# Shaping a nanobody against a head-tail adaptor protein

The starting design was a 117-residue nanobody (VHH) directed at a head-tail adaptor protein from Hyphomicrobiales. Every complex described here was modelled, and every binding outcome is a prediction from those models rather than a measurement.

Target sequence: MTRPGNFDRVIILERLTKVVQPSGSVKEQWQPLATVRAALIQKSATELLTGFGEEESGTTLFHMHYFAGLTTADRVSYSGTPYDLKEITEIGRRRGLILKATAST

Starting nanobody: QVQLQESGGGLVQPGGSLRLSCAASGSIDSSHIIGWYRQAPGKQREPVAISITEDYIKYAEPVKGRFTISRDNAQNKVYLQMNSLKPEDTAVYYCWLAPFYGDDGSWGQGTQVTVSS

Co-folded model of the target and the binder:
Amino acid sequence: MTRPGNFDRVIILERLTKVVQPSGSVKEQWQPLATVRAALIQKSATELLTGFGEEESGTTLFHMHYFAGLTTADRVSYSGTPYDLKEITEIGRRRGLILKATAST
Amino acid sequence: QVQLQESGGGLVQPGGSLRLSCAASGSIDSSHIIGWYRQAPGKQREPVAISITEDYIKYAEPVKGRFTISRDNAQNKVYLQMNSLKPEDTAVYYCWLAPFYGDDGSWGQGTQVTVSS
Repeated sequence: MTRPGNFDRVIILERLTKVVQPSGSVKEQWQPLATVRAALIQKSATELLTGFGEEESGTTLFHMHYFAGLTTADRVSYSGTPYDLKEITEIGRRRGLILKATAST
Repeated sequence: QVQLQESGGGLVQPGGSLRLSCAASGSIDSSHIIGWYRQAPGKQREPVAISITEDYIKYAEPVKGRFTISRDNAQNKVYLQMNSLKPEDTAVYYCWLAPFYGDDGSWGQGTQVTVSS
């Protein structure tokens, strides 16, 4: 298993939430779920993953502790850049997650 | 720098099986990413299998269901079990090993697999 002490980055998990506007209309806005520690997995490994499918250039793998209820409808904000979650892989039994994410345009 | 040596290649008939091994000069543990690639004559090197963790494994579509990547950390070895081999699997197979975080990985020297009737 990977070592938890290597989680040297900070990411914000975000969820799209309906917010009622002053006009009475409903607008979707990204809201923070949690601020968590994560690590970036080896960039050469993420580049190699593009060869296994239809993955976009710029794919980033975040490694973090387990967090219940995260789905690919959620996203990650890292250093001010939003990342779309493409795949969430549980490591062990509720020990960790690998998030496959691609920077939003 | 870790040195990698593949073995277990050879000539096999269609439908046969081979198990490739990759020995590492240093320790392999859960902090390592492992992979297998292949290159057929006149073609570009292509991915076969990658294991980010023991729970996060990807296979190329042509080999899915037929090939299995694994590791034995106690013996510092990486394996590729290849079943139901087809002539199109003929290639030089390379193993790849990298730290989970940080530096670039290392490639092995390659082992030839030939599937011919």

Numbering is sequential along each chain rather than by an antibody scheme.

The nanobody's framework residues Tyr37, Pro47 and Ala60, together with Ile50 of CDR2, lay against the target helix bearing Leu48 and Phe52. The rest of CDR2 reached toward the target strands carrying Leu61, Glu87, Thr89 and Ile98. CDR3 ran alongside target Ile41 and Gln42, hydrogen-bonding to the latter and resting Phe100 and Tyr101 near target His63.

Each step edited the binder and was compared with the working design, the best one so far.

## Step 1: Arg31, Gly55, Phe56 and Arg58

Arginine went in place of CDR1's Ser31, which had no steady contact. CDR2 received glycine in place of Asp55, which touched target Ile91 and Gly92; phenylalanine in place of Tyr56, which lay on target Leu61, Thr89 and Ile98 and hydrogen-bonded to Glu87; and arginine in place of Lys58, which touched target Leu49 and Phe52 and paired with Glu87.

Predicted affinity went up, and this became the working design. Arg58 formed salt bridges with both target Glu54 and Glu87, while Phe56 settled among target Leu49, Leu61, Thr89 and Lys100. Arg31 reached target His63, and Gly55 only grazed the surface. Arginine's broad charged group plausibly suited the paired acids, though no edit was isolated.

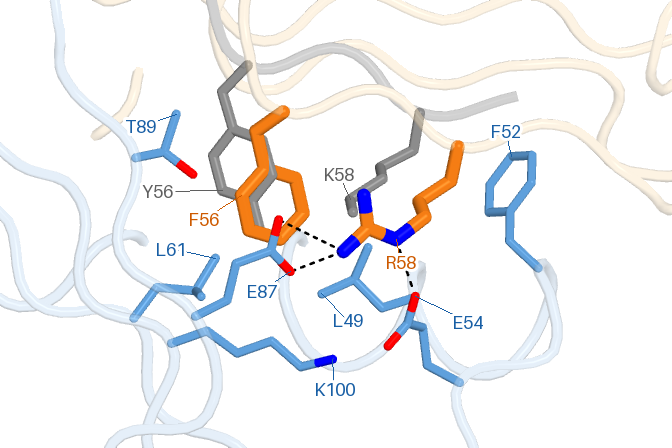
Phenylalanine at 56 and arginine at 58 near target Leu49, Glu54, Leu61 and Glu87, with old side chains gray, new ones orange and target residues blue. Only one of the repeated predictions is pictured each time, with dashes for its possible hydrogen bonds; the text goes by what most predictions agree on, which may be fewer bonds.

## Step 2: Phe50, Arg54, Ile55 and Glu58

CDR2 received phenylalanine in place of Ile50, which lay on target Leu48 and Phe52; arginine in place of its own non-contacting Glu54; isoleucine in place of the lightly touching Gly55; and glutamate in place of the salt-bridging Arg58.

With these in place, predicted binding was far weaker, and the variant was discarded. No reliable pose emerged. Glu58 would have faced two target acids, and Phe50 may have crowded the helix.

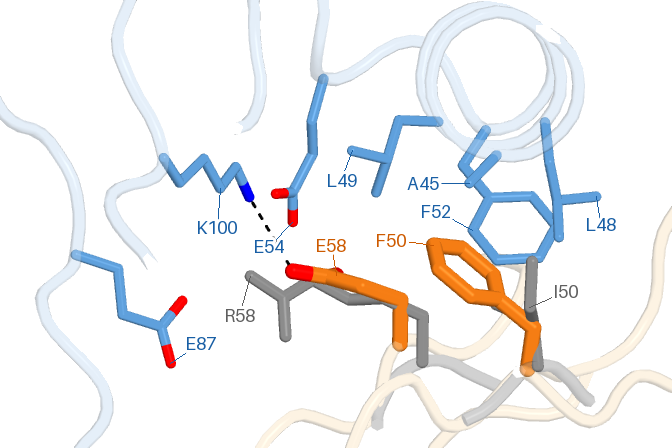
Glutamate at 58 and phenylalanine at 50 near target Leu48, Phe52, Glu54 and Glu87.

## Step 3: Gly99 and Glu103

CDR3 received glycine in place of Pro99 and glutamate in place of Asp103. Both old residues made backbone hydrogen bonds to target Gln42.

Per the model, the pair enhanced recognition, and both edits were carried forward. Gly99 kept its bond, Glu103 merely brushed Gln42, and binder Phe56 gained contact with target Glu87. These contacts scarcely explained the gain; removing proline may have relaxed the loop.

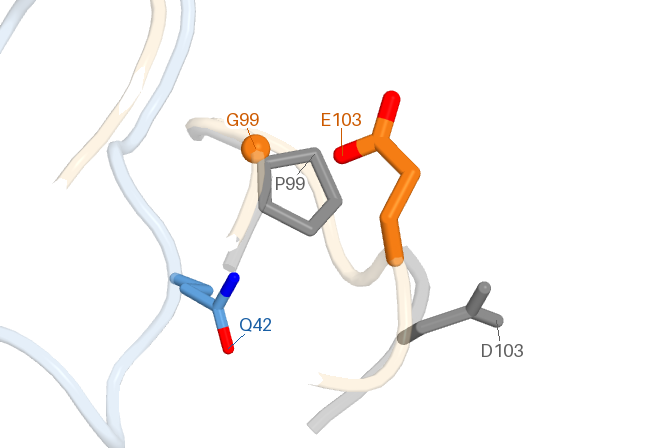
Glycine at 99 and glutamate at 103 beside target Gln42.

## Step 4: Asp58 and Trp101

Aspartate went in place of Arg58, the partner of two target glutamates. Tryptophan went in place of CDR3's Tyr101, which touched target Asn6, Ala39 and Leu40 and hydrogen-bonded to His63.

Predicted affinity was severely compromised, and the pair was dropped. The model could not place the binder confidently. Charge repulsion at 58 was again a likely cause, though tryptophan also removed a hydrogen-bonding hydroxyl.

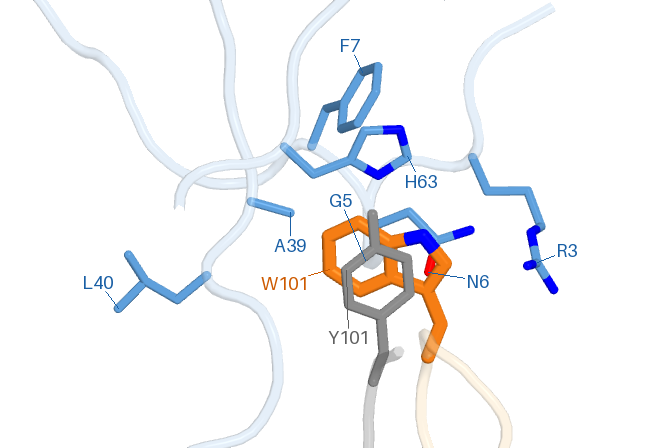
Tryptophan at 101, laid onto the working design's pose, near target Asn6, Ala39 and His63.

## Step 5: Leu53, Arg59, Tyr96 and Asp102

CDR2 received leucine in place of Thr53, which contacted target Ile91 and Ile98, and arginine in place of Tyr59, which grazed target Phe52. CDR3 received tyrosine in place of Trp96, which lay on target Leu48, and aspartate in place of Gly102, which brushed target Gln42.

Modelled engagement was reduced, so the working design stood. Leu53 extended to target His63, while binder Phe100 lost His63 and Ile98. The other new residues largely kept the old contacts. Leucine may have taken space that Phe100 needed.

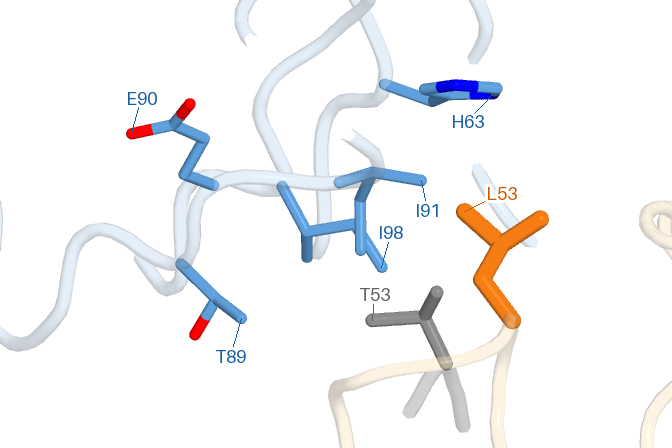
Leucine at 53 near target His63, Ile91 and Ile98.

## Step 6: Asp30 and Ala53

Aspartate went in place of CDR1's Ser30, which skimmed target Ile91 and Gly92. Alanine went in place of Thr53, which rested on target Ile91 and Ile98.

Predicted affinity increased, and the variant became the working design. Asp30 lay against Ile91 and formed a salt bridge with target Arg95. Ala53 made only light contact, and binder Phe56 traded target Glu87 for Ile98. The new charge pair, extra room at 53, or both could have been responsible.

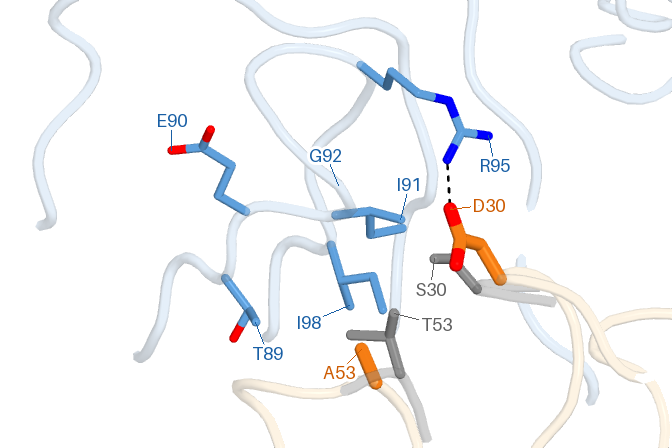
Alanine at 53 and aspartate at 30 near target Ile91, Arg95 and Ile98.

## Step 7: Leu53, Asp55, Tyr99 and Leu102

Leucine went in place of Ala53 and aspartate in place of Gly55, both lightly touching the target strands. Tyrosine went in place of Gly99, which bonded to target Gln42, and leucine in place of Gly102, which grazed it.

Predicted affinity fell sharply, and nothing was kept. Leu53 again reached target His63, and Asp55 regained its original contacts. However, Tyr99 lacked the backbone bond, and binder Asp30, Phe56 and Phe100 each lost a contact. The added bulk probably displaced useful neighbours.

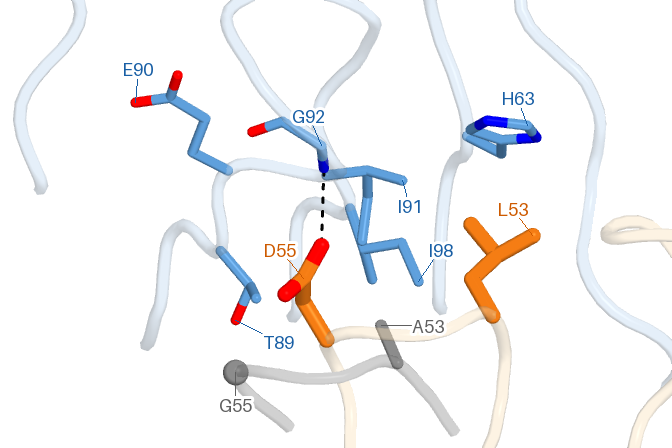
Leucine at 53 and aspartate at 55 near target His63, Ile91, Gly92 and Ile98.

## Step 8: Tyr30 and Phe31

CDR1 received tyrosine in place of Asp30, the partner of target Arg95, and phenylalanine in place of Arg31, which lay on target His63.

With both rings in place, modelled binding was much weaker, and they were rejected. Both touched His63, but the salt bridge vanished, binder Tyr101 lost its hydrogen bond to His63, and Phe100 lost target Ile98. The extra packing apparently could not replace those interactions.

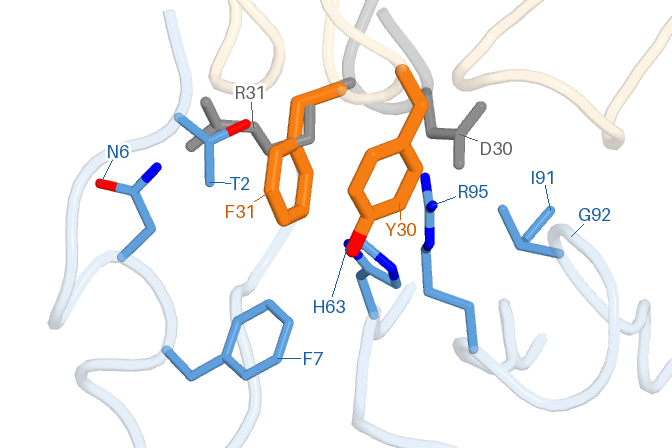
Phenylalanine at 31 and tyrosine at 30 near target His63, Ile91 and Arg95.

## Step 9: Val34 and Gly98

Valine went in place of CDR1's Ile34, which had no steady contact, and glycine in place of CDR3's Ala98, which grazed target Gln42.

Per the model, recognition stayed about the same, and the working design was retained. Neither new residue held a contact, suggesting that these positions were peripheral, although binder Ile33 gained packing against target Ala45.

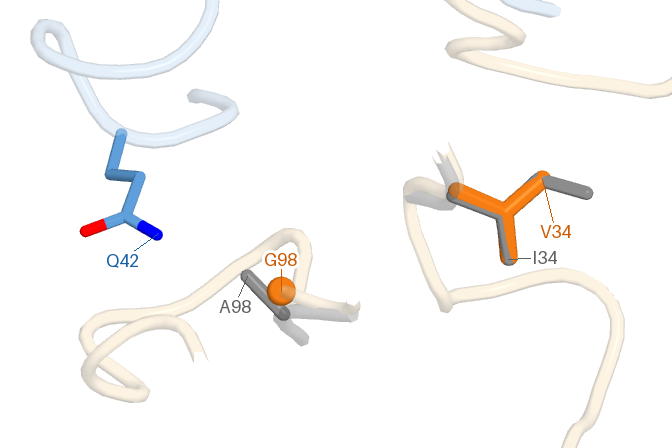
Glycine at 98 and valine at 34, shown with target Gln42.

## Step 10: Glu52 and Val56

CDR2 received glutamate in place of Ile52, which lightly touched target Ile41, Ala45, Leu61 and Ile98. It also received valine in place of Phe56, which packed among target Leu49, Leu61, Thr89, Ile98 and Lys100.

Predicted affinity was badly compromised, and both were discarded. No dependable pose was found. Valine probably underfilled the ring's site, while glutamate would have brought charge into nonpolar surroundings.

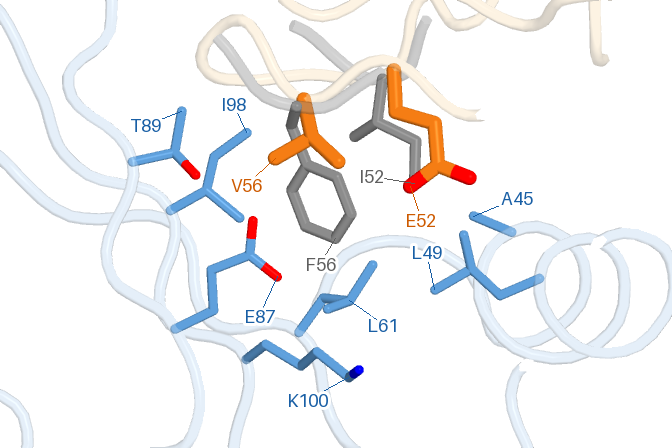
Valine at 56 and glutamate at 52, laid onto the working design's pose, near target Leu49, Leu61 and Ile98.

## Step 11: Asn52 and Ser102

Asparagine went in place of Ile52, at the edge of that nonpolar patch, and serine in place of Gly102, which brushed target Gln42.

Modelled engagement was greatly reduced, and the pair was set aside. Again there was no trustworthy pose. Even an uncharged polar group may have been costly to bury at 52.

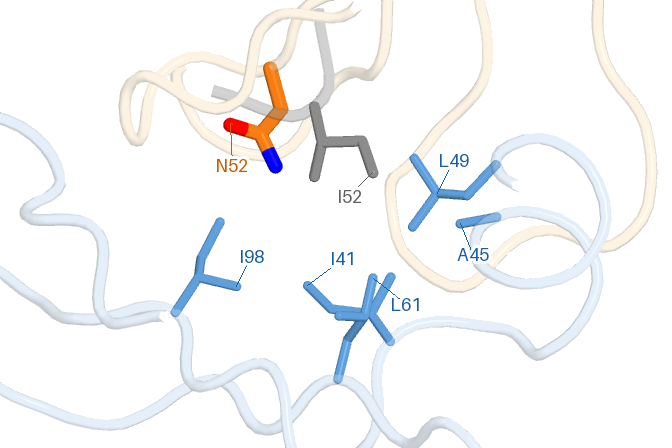
Asparagine at 52, laid onto the working design's pose, near target Ile41, Ala45, Leu61 and Ile98.

## Step 12: Ser102 and Glu105

CDR3 received serine in place of Gly102, beside target Gln42, and glutamate in place of Gly105, which had no steady contact.

Predicted affinity was maintained, leaving the working design unchanged. Ser102 made a backbone hydrogen bond to Gln42, and Glu105 stayed clear. Serine's tolerance here pointed to Asn52 as the cause of the previous loss, showing that a light contact can still matter.

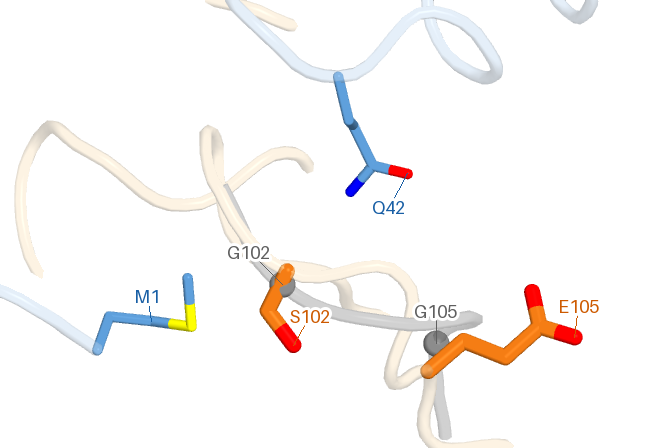
Serine at 102 and glutamate at 105, shown with target Met1 and Gln42.

## Step 13: Lys31, Gln99, Glu100 and Trp101

Lysine went in place of Arg31 and tryptophan in place of Tyr101, both contacts of target His63. Glutamine went in place of Gly99 and glutamate in place of Phe100. Those two bonded through their backbones to target Gln42, and Phe100 also covered target Ile41, His63 and Ile98.

Predicted affinity went down, and the edits were dropped. The backbone bonds survived and Glu100 hydrogen-bonded to His63, but it missed Ile98. Lys31 shifted to target Phe7, and Trp101 kept only target Asn6. Thinner packing around His63 was a plausible cause. Because Trp101 allowed a pose here, Asp58 seemed the likelier culprit in step 4.

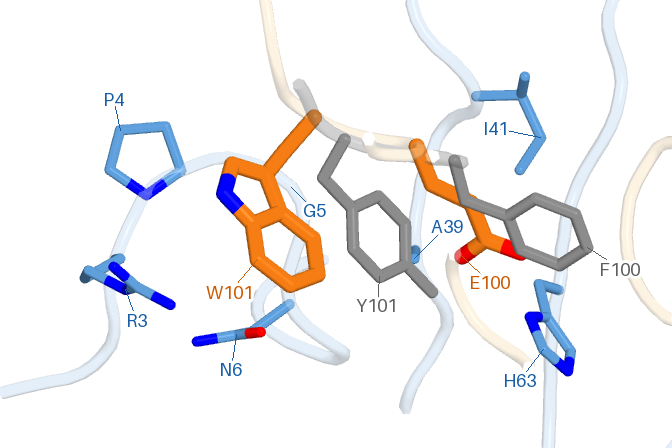
Glutamate at 100 and tryptophan at 101 near target Asn6, Ile41 and His63.

## Step 14: Asn50, Ala52, Asn58 and Asp99

Asparagine went in place of Ile50, on the target helix, and alanine in place of Ile52, by the nonpolar patch. Asparagine also went in place of the salt-bridging Arg58, and aspartate in place of Gly99, which bonded to target Gln42.

With these in place, computed binding was far weaker, and none was kept. The pose was uncertain, probably because CDR2 gave up nonpolar surface and charge pairing at once.

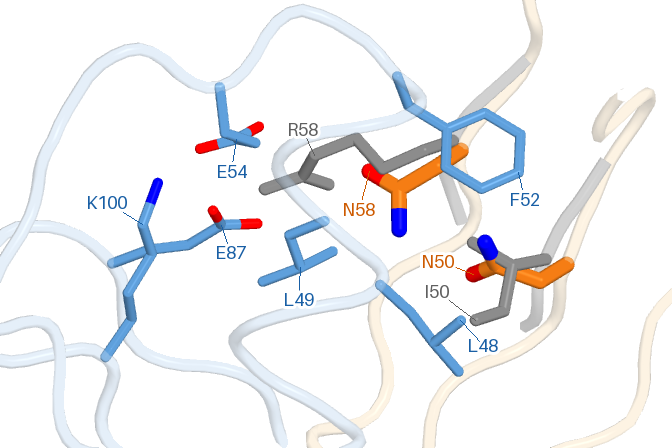
Asparagines at 58 and 50, laid onto the working design's pose, near target Leu48, Phe52, Glu54 and Glu87.

## Step 15: Gly98 and Ser102

CDR3 received glycine in place of Ala98 and serine in place of Gly102, both of which grazed target Gln42.

Per the model, recognition remained much as before, and the working design stayed. Gly98 made no steady contact, while Ser102 again bonded to Gln42. That extra bond apparently added little, perhaps because it only replaced one to water.

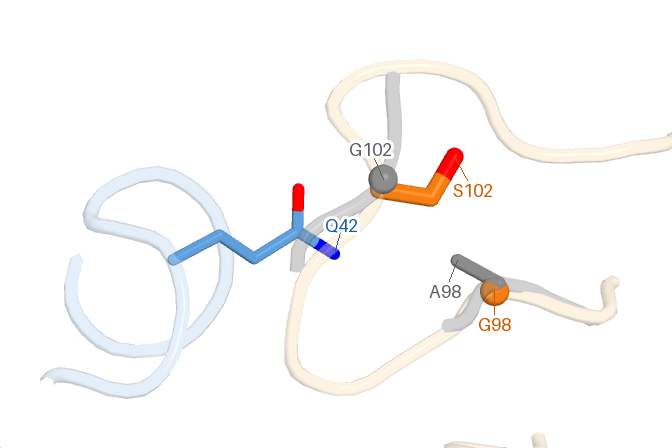
Serine at 102 and glycine at 98, shown with target Gln42.

## Step 16: Leu33, Ala99, Leu100 and Asp102

Leucine went in place of CDR1's Ile33, which skimmed target Ile41 and Ala45. Along target Gln42, alanine went in place of Gly99, aspartate in place of Gly102, and leucine in place of Phe100, which also covered target Ile41, His63 and Ile98.

Predicted affinity was heavily compromised, and the variant was rejected. Leu33 packed against Ala45, but Leu100 kept only Ile41, and the backbone bonds at 99 and 100 disappeared. Ala99 and Asp102 brushed the target's N-terminus, suggesting that CDR3 had slipped from its seat.

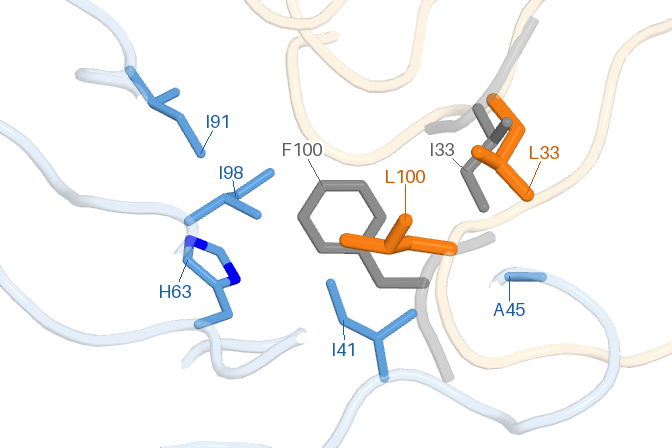
Leucines at 100 and 33 near target Ile41, Ala45, His63 and Ile98.

## Step 17: Thr29 and Glu105

Threonine went in place of CDR1's Asp29, and glutamate in place of CDR3's Gly105. Neither old residue steadily touched the target.

Modelled engagement was comparable, so the working design stood. The new residues also stayed clear, which probably explained why the charge changes mattered little.

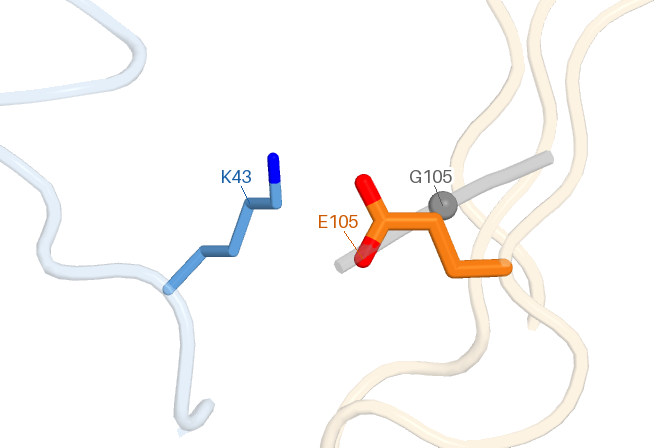
Glutamate at 105, shown with target Lys43.

## Step 18: Thr32 and Glu105

Threonine went in place of CDR1's His32, and glutamate in place of Gly105. Both old residues lacked steady target contacts.

Predicted affinity held level, and the edits were not adopted. Neither replacement engaged the target, consistent with both lying outside the interface.

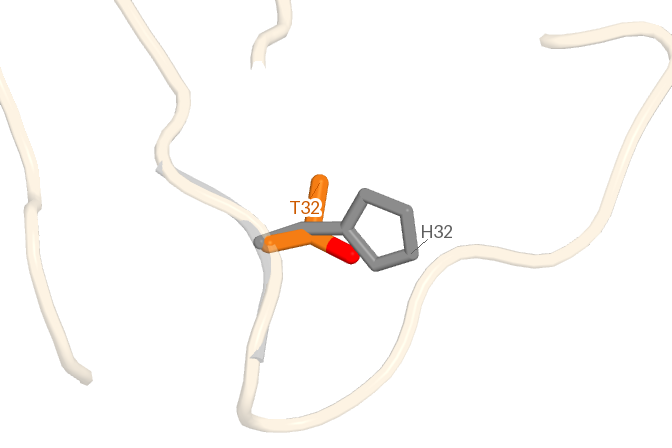
Threonine at 32, with no target residue close enough to be drawn.

## The final design

The best design overall came from step 6 and combined the edits of steps 1, 3 and 6: Asp30, Arg31, Ala53, Gly55, Phe56, Arg58, Gly99 and Glu103. Its predicted binding was far better than that of the start, with moderate confidence in the modelled interface.

Final nanobody: QVQLQESGGGLVQPGGSLRLSCAASGSIDDRHIIGWYRQAPGKQREPVAISIAEGFIRYAEPVKGRFTISRDNAQNKVYLQMNSLKPEDTAVYYCWLAGFYGEDGSWGQGTQVTVSS

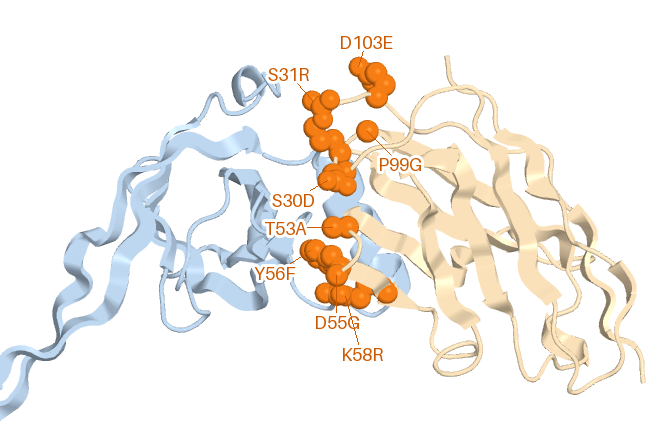
The whole final complex, with the target pale blue, the binder pale orange and side chains that differ from the start as orange spheres.

## What this target wants from a binder

Because edits came in groups, these preferences were inferred. The predictions favored nonpolar coverage of the target helix at Leu48 and Phe52, supplied by binder Pro47, Ile50 and Trp96. Beside it, they favored isoleucine at binder position 52 and phenylalanine at 56, against target Leu61 and Ile98. They also favored complementary charges: arginine at 58 for target Glu54 and Glu87, and aspartate at 30 for target Arg95.

Around target His63, the favored arrangement was binder Arg31, Phe100 and Tyr101, with the backbone at 99 and 100 bonded to target Gln42. Small residues at 53, 55 and 99 appeared to leave room for these contacts.

The predictions disfavored variants with an acid at 58, a polar residue at 52, leucine at 53, rings at both 30 and 31, or no ring at 56 or 100. The edits tried at 29, 32, 34, 98 and 105, and serine at 102, were tolerated but brought no predicted gain.